Interviewer: The target is an XRE family transcriptional regulator from Paenibacillaceae: MAKRRFVTNIQEVRKERGMTQQEVGQGFRKPVDITMISRWERGVVRPTATNLLELARVLKINPAKLHFVEDRQDSL

The starting nanobody is: QVQLQESGGGLVQPGGSLRLSCIASGRTFSTELMGWFRQVPGKERTFVSGIVLDDGDTYYVNSVKGRFTISRDRAKNTVYLQMNSLKPEDTAVYYCAAYDSSRGLWYWGQGTQVTVSS

Folding the sequences together gives this model.
Amino acid sequence: MAKRRFVTNIQEVRKERGMTQQEVGQGFRKPVDITMISRWERGVVRPTATNLLELARVLKINPAKLHFVEDRQDSL
Amino acid sequence: QVQLQESGGGLVQPGGSLRLSCIASGRTFSTELMGWFRQVPGKERTFVSGIVLDDGDTYYVNSVKGRFTISRDRAKNTVYLQMNSLKPEDTAVYYCAAYDSSRGLWYWGQGTQVTVSS
């Protein structure tokens, strides 16, 4: 299993909005598969700038409040 | 180290137009996105418009679609926001923003006041 690279709040935001991963992916102007949504939520990969804006639009959140901070491996 | 400087704000009547400018300095090869946010006193900063610098793809919050146009001049490292058909609810401090995708960080300008009032 790929190591987590980023600490992110995207799953928390999605759940606060009551949305499934499928609903988020289908909200994109070019629909995104749930596999990619899962990779972002697990912090395996950071979205591109384009996908960051699409996530924010679909999740109805300020894009500056979506965090993808590099994991320093200090959480146990 | 991106530094952003806004200009072009002011006082305008409803239905009027303004053009905001944002000059970026402090070379950044990983800045993928520039755009505009706005803030009303006592509220958080909200997204208005963005442009992906590589391909020029543009994004707008629904409340400004058809009225605002974002554009860029790569030679001048400048992003513009043309604001037409301004409404009182567009009154806010407008911040230029840049997103550095390699660091996952947003950089902000100092803000420029836009006031739409009769």

Designer: All structures here are computed rather than measured, as is every judgment of whether binding rises, falls or holds.

Interviewer: Numbering each chain sequentially, the binder's Trp106 in CDR3 rests against the target's Pro63 and Ala64. Weaker or stronger with tryptophan 106 to tyrosine?

Designer: Much weaker, by prediction. No reliable pose emerges, so the new contacts are unknown. That nonpolar patch may need tryptophan's broader ring.

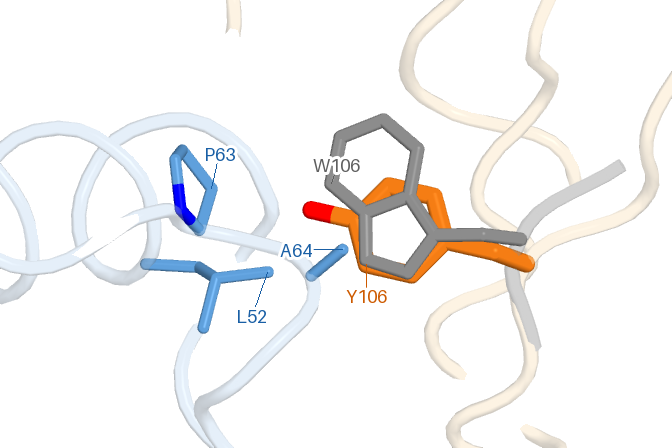
Tryptophan 106 to tyrosine near target Leu52, Pro63 and Ala64, with the old side chain gray, the new one orange and the target's residues blue. These views use one predicted model apiece and draw its polar contacts as dashes; the text goes by what most predictions agree on, which may be fewer bonds.

Interviewer: In CDR2, Tyr59 hydrogen-bonds to target Arg29 and lies against it, Leu53 and Glu54. What is expected from tyrosine 59 to tryptophan?

Designer: Probably improved binding, making this candidate the incumbent. Trp59 meets target Arg29, Thr50 and Leu53, and its hydrogen bond goes to Glu54. The larger ring likely covers more surface while offering a donor to the carboxylate.

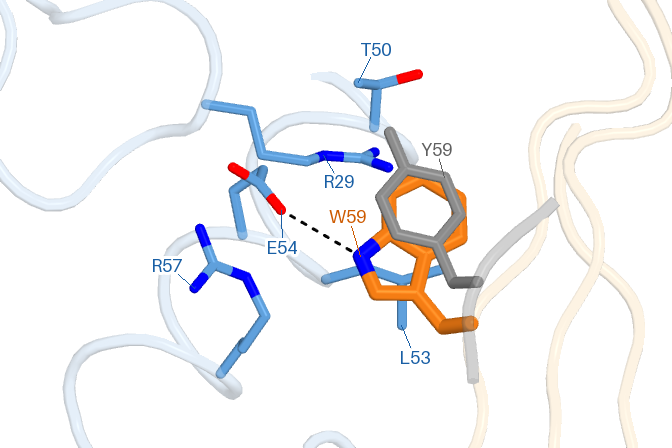
Tyrosine 59 to tryptophan, with target Arg29, Thr50, Leu53, Glu54 and Arg57.

Interviewer: Leu33 in CDR1 touches target Ala49 and Leu53. With leucine 33 to arginine, how would the binder fare?

Designer: Likely far worse than the incumbent, with no dependable pose. A long, charged side chain presumably suits those nonpolar neighbors poorly.

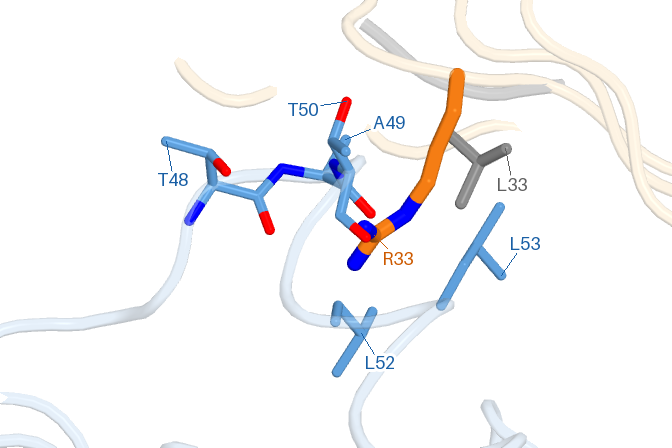
Leucine 33 to arginine, overlaid on the earlier pose, near target Ala49, Leu52 and Leu53.

Interviewer: Take leucine 33 to lysine, threonine 58 to serine and tyrosine 99 to phenylalanine together. Leu33 meets target Ala49 and Leu53, Thr58 in CDR2 grazes Arg29, and Tyr99 in CDR3 leans on Leu52. Enhancing, neutral or detrimental?

Designer: Strongly detrimental in the prediction, and the pose is uncertain. Another positive charge at 33 is a plausible cause, but these mutations can't be separated.

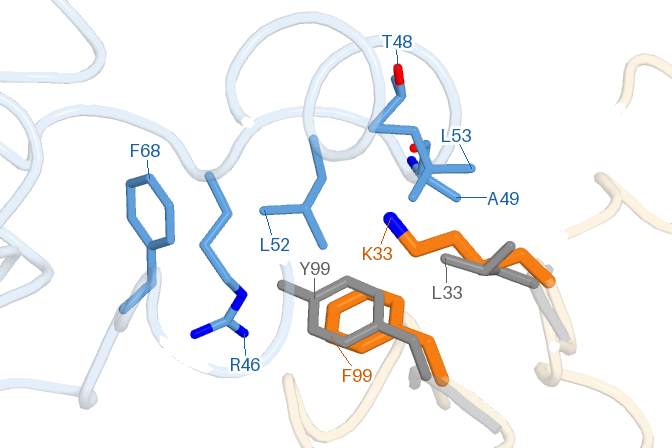
Leucine 33 to lysine and tyrosine 99 to phenylalanine, overlaid on the earlier pose, near target Ala49, Leu52 and Leu53.

Interviewer: Val52 in CDR2 only brushes target Thr50. Predict the consequence of valine 52 to isoleucine.

Designer: Probably much stronger engagement, and it becomes the incumbent. Ile52 settles against target Ala49. The extra carbon seems to bring a nonpolar side chain within reach of that methyl group.

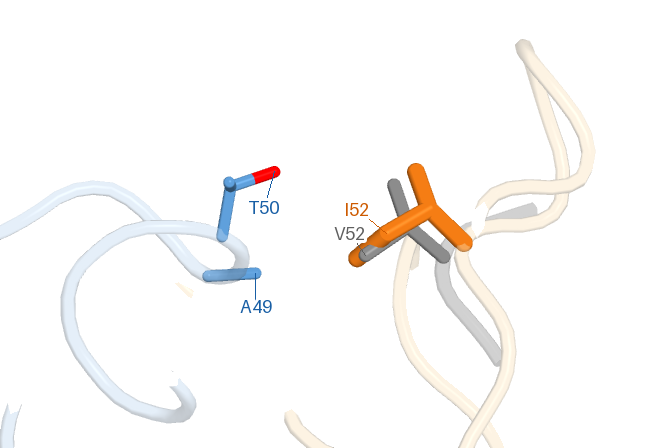
Valine 52 to isoleucine, with target Ala49 and Thr50.

Interviewer: Glu32 in CDR1 sits against target Ala49. Weaker or stronger with glutamate 32 to glutamine?

Designer: Neither, as modelled, so the incumbent stays. Gln32 only skims Ala49, and the negative charge appears dispensable.

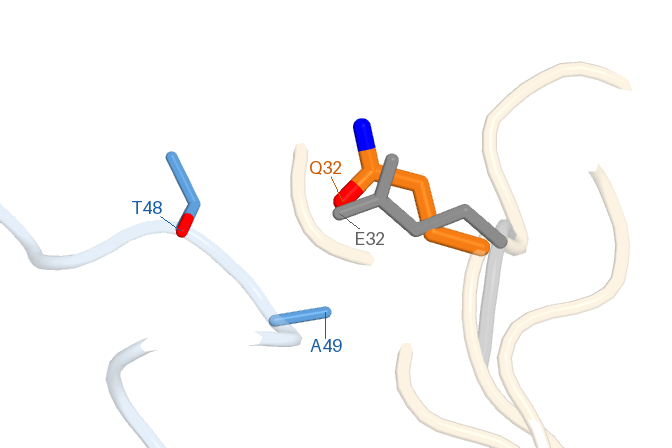
Glutamate 32 to glutamine, with target Thr48 and Ala49.

Interviewer: And what is expected from glutamate 32 to asparagine, at that same contact?

Designer: Probably unchanged binding. The shorter Asn32 has no lasting contact with the target, suggesting that Glu32's touch on Ala49 contributes little.

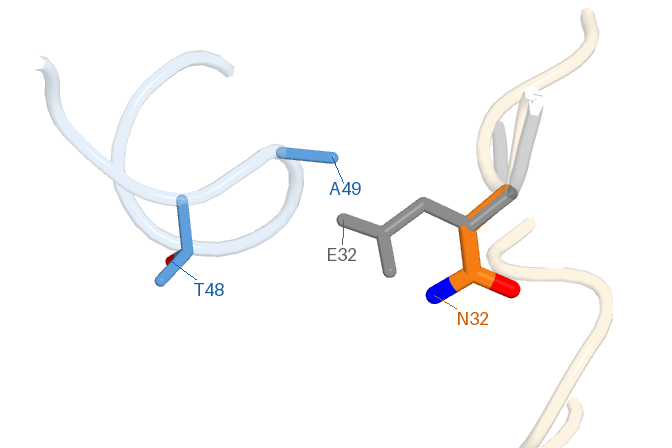
Glutamate 32 to asparagine, with target Thr48 and Ala49.

Interviewer: In CDR3, Tyr99 now meets target Ala49 and Leu52, Ser102 makes a backbone hydrogen bond with Arg46, and Trp106 covers Pro63 and Ala64. How would tyrosine 99 to tryptophan, serine 102 to tyrosine and tryptophan 106 to tyrosine fare together?

Designer: Likely far worse than the incumbent. Those contacts all persist, and Tyr106 adds target Leu52, so they don't explain the drop. Tyr106 is a suspect, having fared badly alone, but the other mutations may contribute.

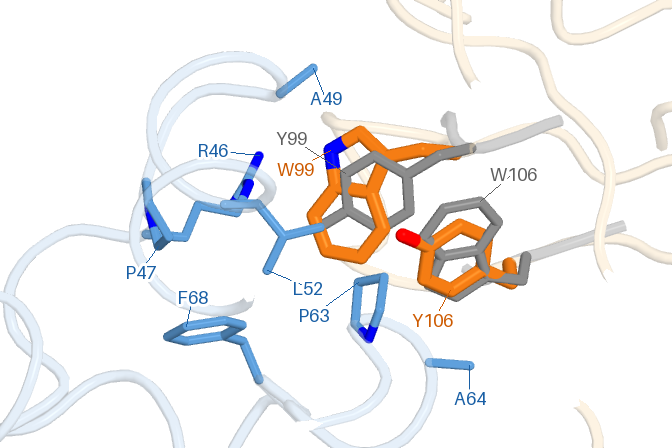
Tyrosine 99 to tryptophan and tryptophan 106 to tyrosine, near target Ala49, Leu52, Pro63 and Ala64.

Interviewer: Ile52 rests on target Ala49. Is isoleucine 52 to lysine enhancing, neutral or detrimental?

Designer: Detrimental, by prediction. Lys52 hydrogen-bonds to target Thr50 but gives up Ala49. The polar bond apparently doesn't repay the lost nonpolar fit.

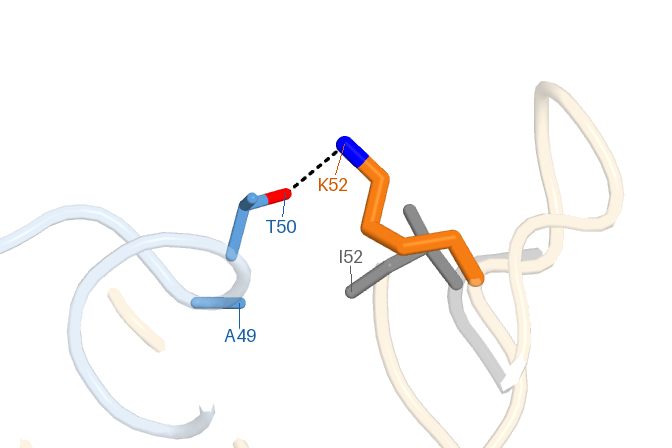
Isoleucine 52 to lysine, with target Ala49 and Thr50.

Interviewer: Trp59 spans target Arg29, Thr50 and Leu53 and hydrogen-bonds to Glu54. What would tryptophan 59 to tyrosine do?

Designer: Probably give much weaker engagement. Tyr59 retains Arg29 and Leu53 but loses Thr50 and the Glu54 bond. This reversal supports the idea that tryptophan's size and ring NH both matter.

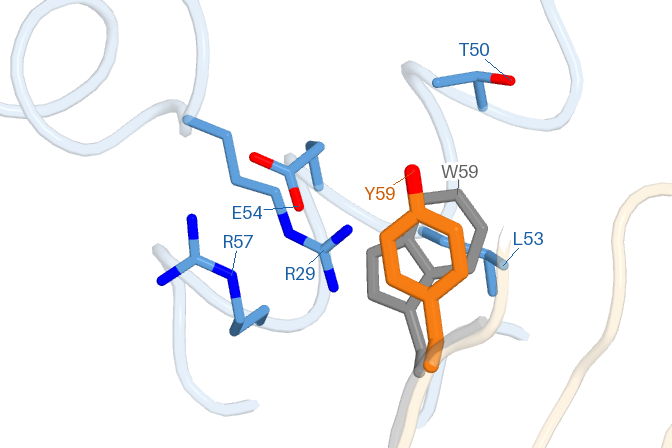
Tryptophan 59 to tyrosine, with target Arg29, Thr50, Leu53, Glu54 and Arg57.

Interviewer: Tyr99 lies against target Ala49 and Leu52. Weaker or stronger with tyrosine 99 to isoleucine?

Designer: Much weaker, as computed. Ile99 hardly reaches either residue. Being hydrophobic seems insufficient here without the length and flat face of tyrosine.

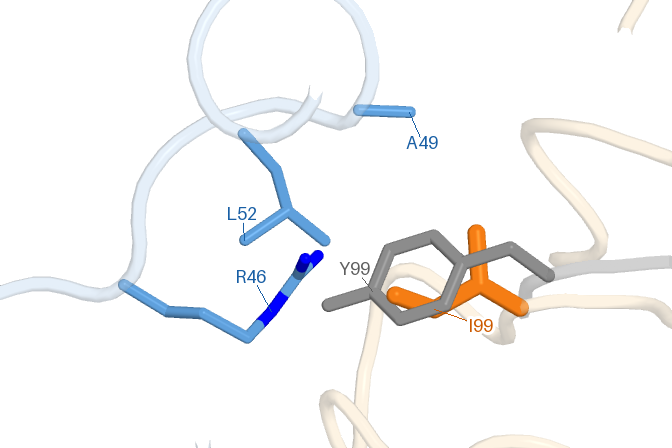
Tyrosine 99 to isoleucine, with target Arg46, Ala49 and Leu52.

Interviewer: Back at Glu32, beside target Ala49, what is expected from glutamate 32 to isoleucine?

Designer: Probably diminished binding. Ile32 holds no stable contact, but neither does asparagine, which is tolerated, so contacts don't explain it. The position may simply prefer a polar residue.

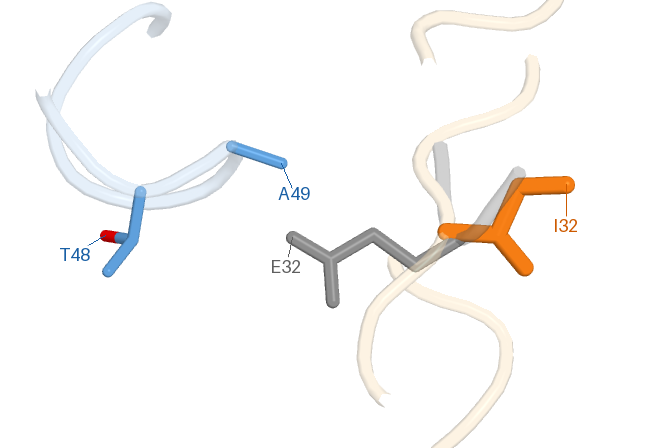
Glutamate 32 to isoleucine, with target Thr48 and Ala49.

Interviewer: Leu33 touches target Ala49 and Leu53, Asp57 in CDR2 forms a salt bridge with Arg29, and Arg103 in CDR3 grazes Arg46. How would leucine 33 to isoleucine, aspartate 57 to leucine and arginine 103 to asparagine fare together?

Designer: Likely on par with the incumbent, which stays. Ile33 keeps its partners, Asn103 still grazes Arg46, and Leu57 only brushes Arg29 and Thr50. The binder's Trp59 gains packing against target Glu54 and Arg57, while its Phe47 loses Leu53. Gains may offset losses, including the salt bridge.

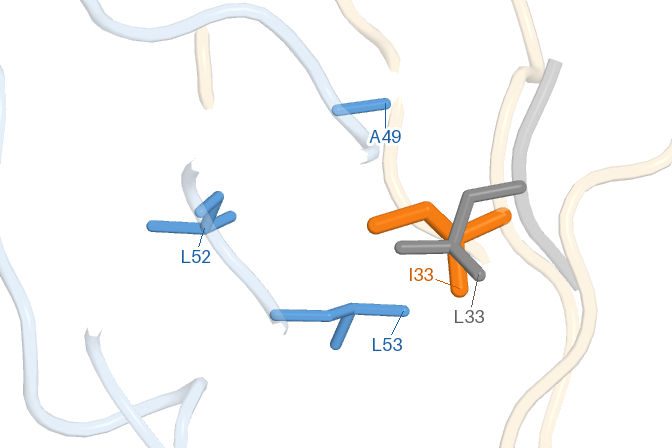
Leucine 33 to isoleucine, with target Ala49, Leu52 and Leu53.

Interviewer: Ser102 has that backbone hydrogen bond with target Arg46. How would you classify serine 102 to proline?

Designer: Neutral, by prediction. Pro102 preserves the bond, which presumably depends little on the side chain.

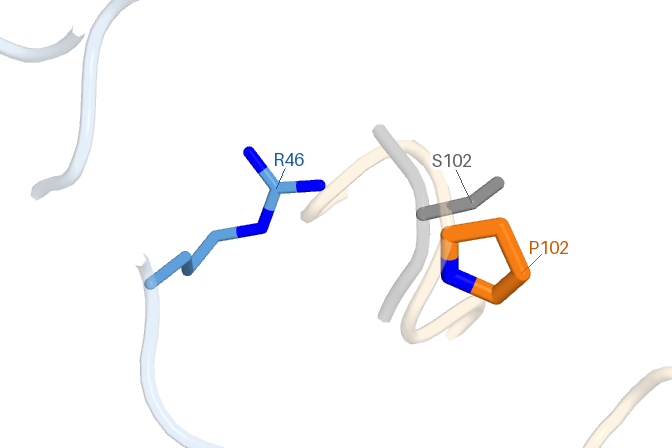
Serine 102 to proline, with target Arg46.

Interviewer: Arg103 makes only glancing contact with target Arg46. Predict the consequence of arginine 103 to glycine.

Designer: Probably weaker engagement. Gly103 makes the same faint contact, so the interface offers no explanation. Glycine may loosen the CDR3 loop.

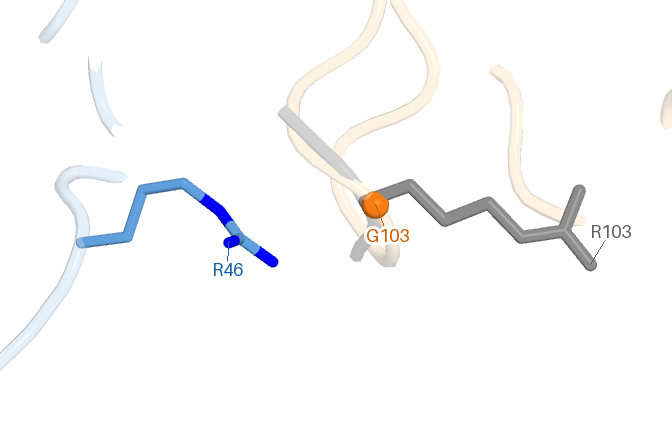
Arginine 103 to glycine, with target Arg46.

Interviewer: Asp57 pairs with the charge of target Arg29. Weaker or stronger with aspartate 57 to tyrosine?

Designer: Much weaker, as modelled. Tyr57 loses the salt bridge, lies against target Arg29, Thr50 and Leu53, and hydrogen-bonds to Glu54. Meanwhile the binder's Trp59 loses Arg29, Thr50 and its Glu54 bond, gaining target Arg57. Since the Leu57 candidate holds level without the bridge, displacing Trp59 looks the likelier problem.

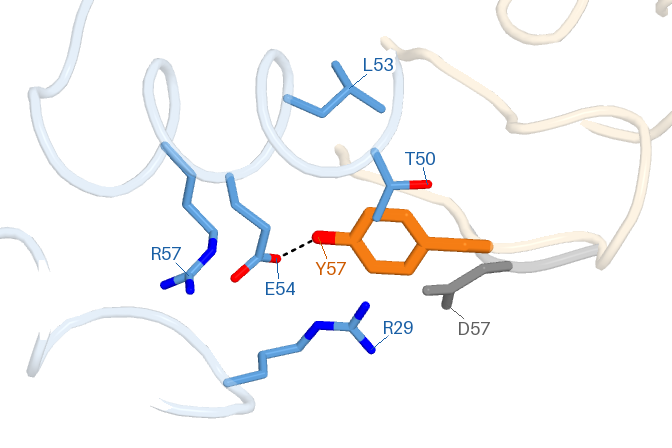
Aspartate 57 to tyrosine, with target Arg29, Thr50, Leu53, Glu54 and Arg57.

Interviewer: Glu32 meets target Ala49, Leu33 meets Ala49 and Leu53, and Ser102 has its backbone bond with Arg46. What is expected from glutamate 32 to glutamine, leucine 33 to alanine and serine 102 to glutamine together?

Designer: Probably improved binding, so this becomes the incumbent. Gln32 rests on Ala49 and hydrogen-bonds to its backbone, Ala33 only skims its neighbors, and Gln102 keeps the Arg46 bond. Elsewhere, the binder's Ile52 gains packing against target Thr50, Trp59 against Glu54, and Trp106 against Leu53. A smaller residue at 33 may let the surfaces settle closer, but no single mutation can take the credit, and Gln32 alone is neutral.

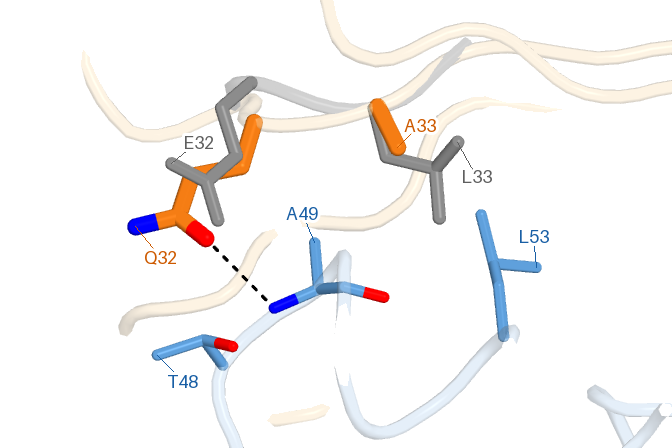
Glutamate 32 to glutamine and leucine 33 to alanine, with target Thr48, Ala49 and Leu53.

Interviewer: Which design comes out best overall?

Designer: That one, carrying Gln32, Ala33, Ile52, Trp59 and Gln102. It is predicted to bind far better than the start, with a confidently modelled interface.

Its sequence is: QVQLQESGGGLVQPGGSLRLSCIASGRTFSTQAMGWFRQVPGKERTFVSGIILDDGDTWYVNSVKGRFTISRDRAKNTVYLQMNSLKPEDTAVYYCAAYDSQRGLWYWGQGTQVTVSS

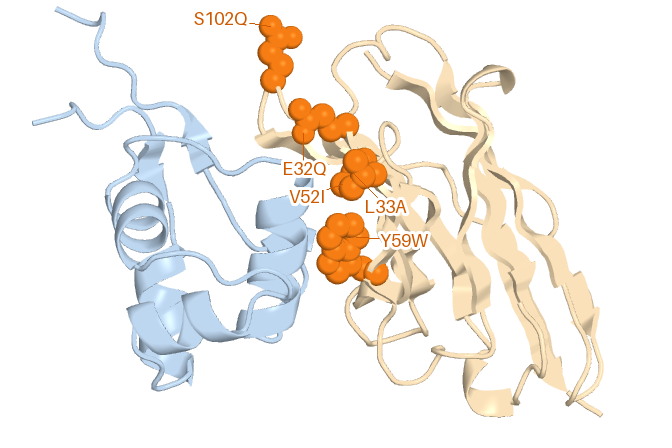
The final complex, with the target pale blue, the binder pale orange and side chains that differ from the start as orange spheres.

Interviewer: What does this target want from a binder?

Designer: The predictions favor nonpolar and aromatic cover for the target's Ala49, Thr50, Leu52, Leu53, Pro63 and Ala64. On the binder, that means isoleucine at 52, tyrosine at 99, and tryptophan at 106 and at 59, where it also hydrogen-bonds to target Glu54. Framework residues Phe37, Phe47 and Trp108 extend the cover around target Pro63 and Ala64, though no candidate varies them.

Polar contacts complete the modelled interface. The binder's Asp57 and Glu44 form salt bridges with target Arg29 and Lys65. Backbone hydrogen bonds link binder Arg45 to target Asn62, and binder positions 101 and 102 to target Arg46. Binder position 32 favors a polar residue, 33 accepts a small or medium nonpolar one, and 102 tolerates varied side chains.

The predictions argue against positive charge at binder positions 33 and 52, smaller side chains at 59, 99 and 106, isoleucine at 32, glycine at 103, and a ring at 57 that competes with Trp59.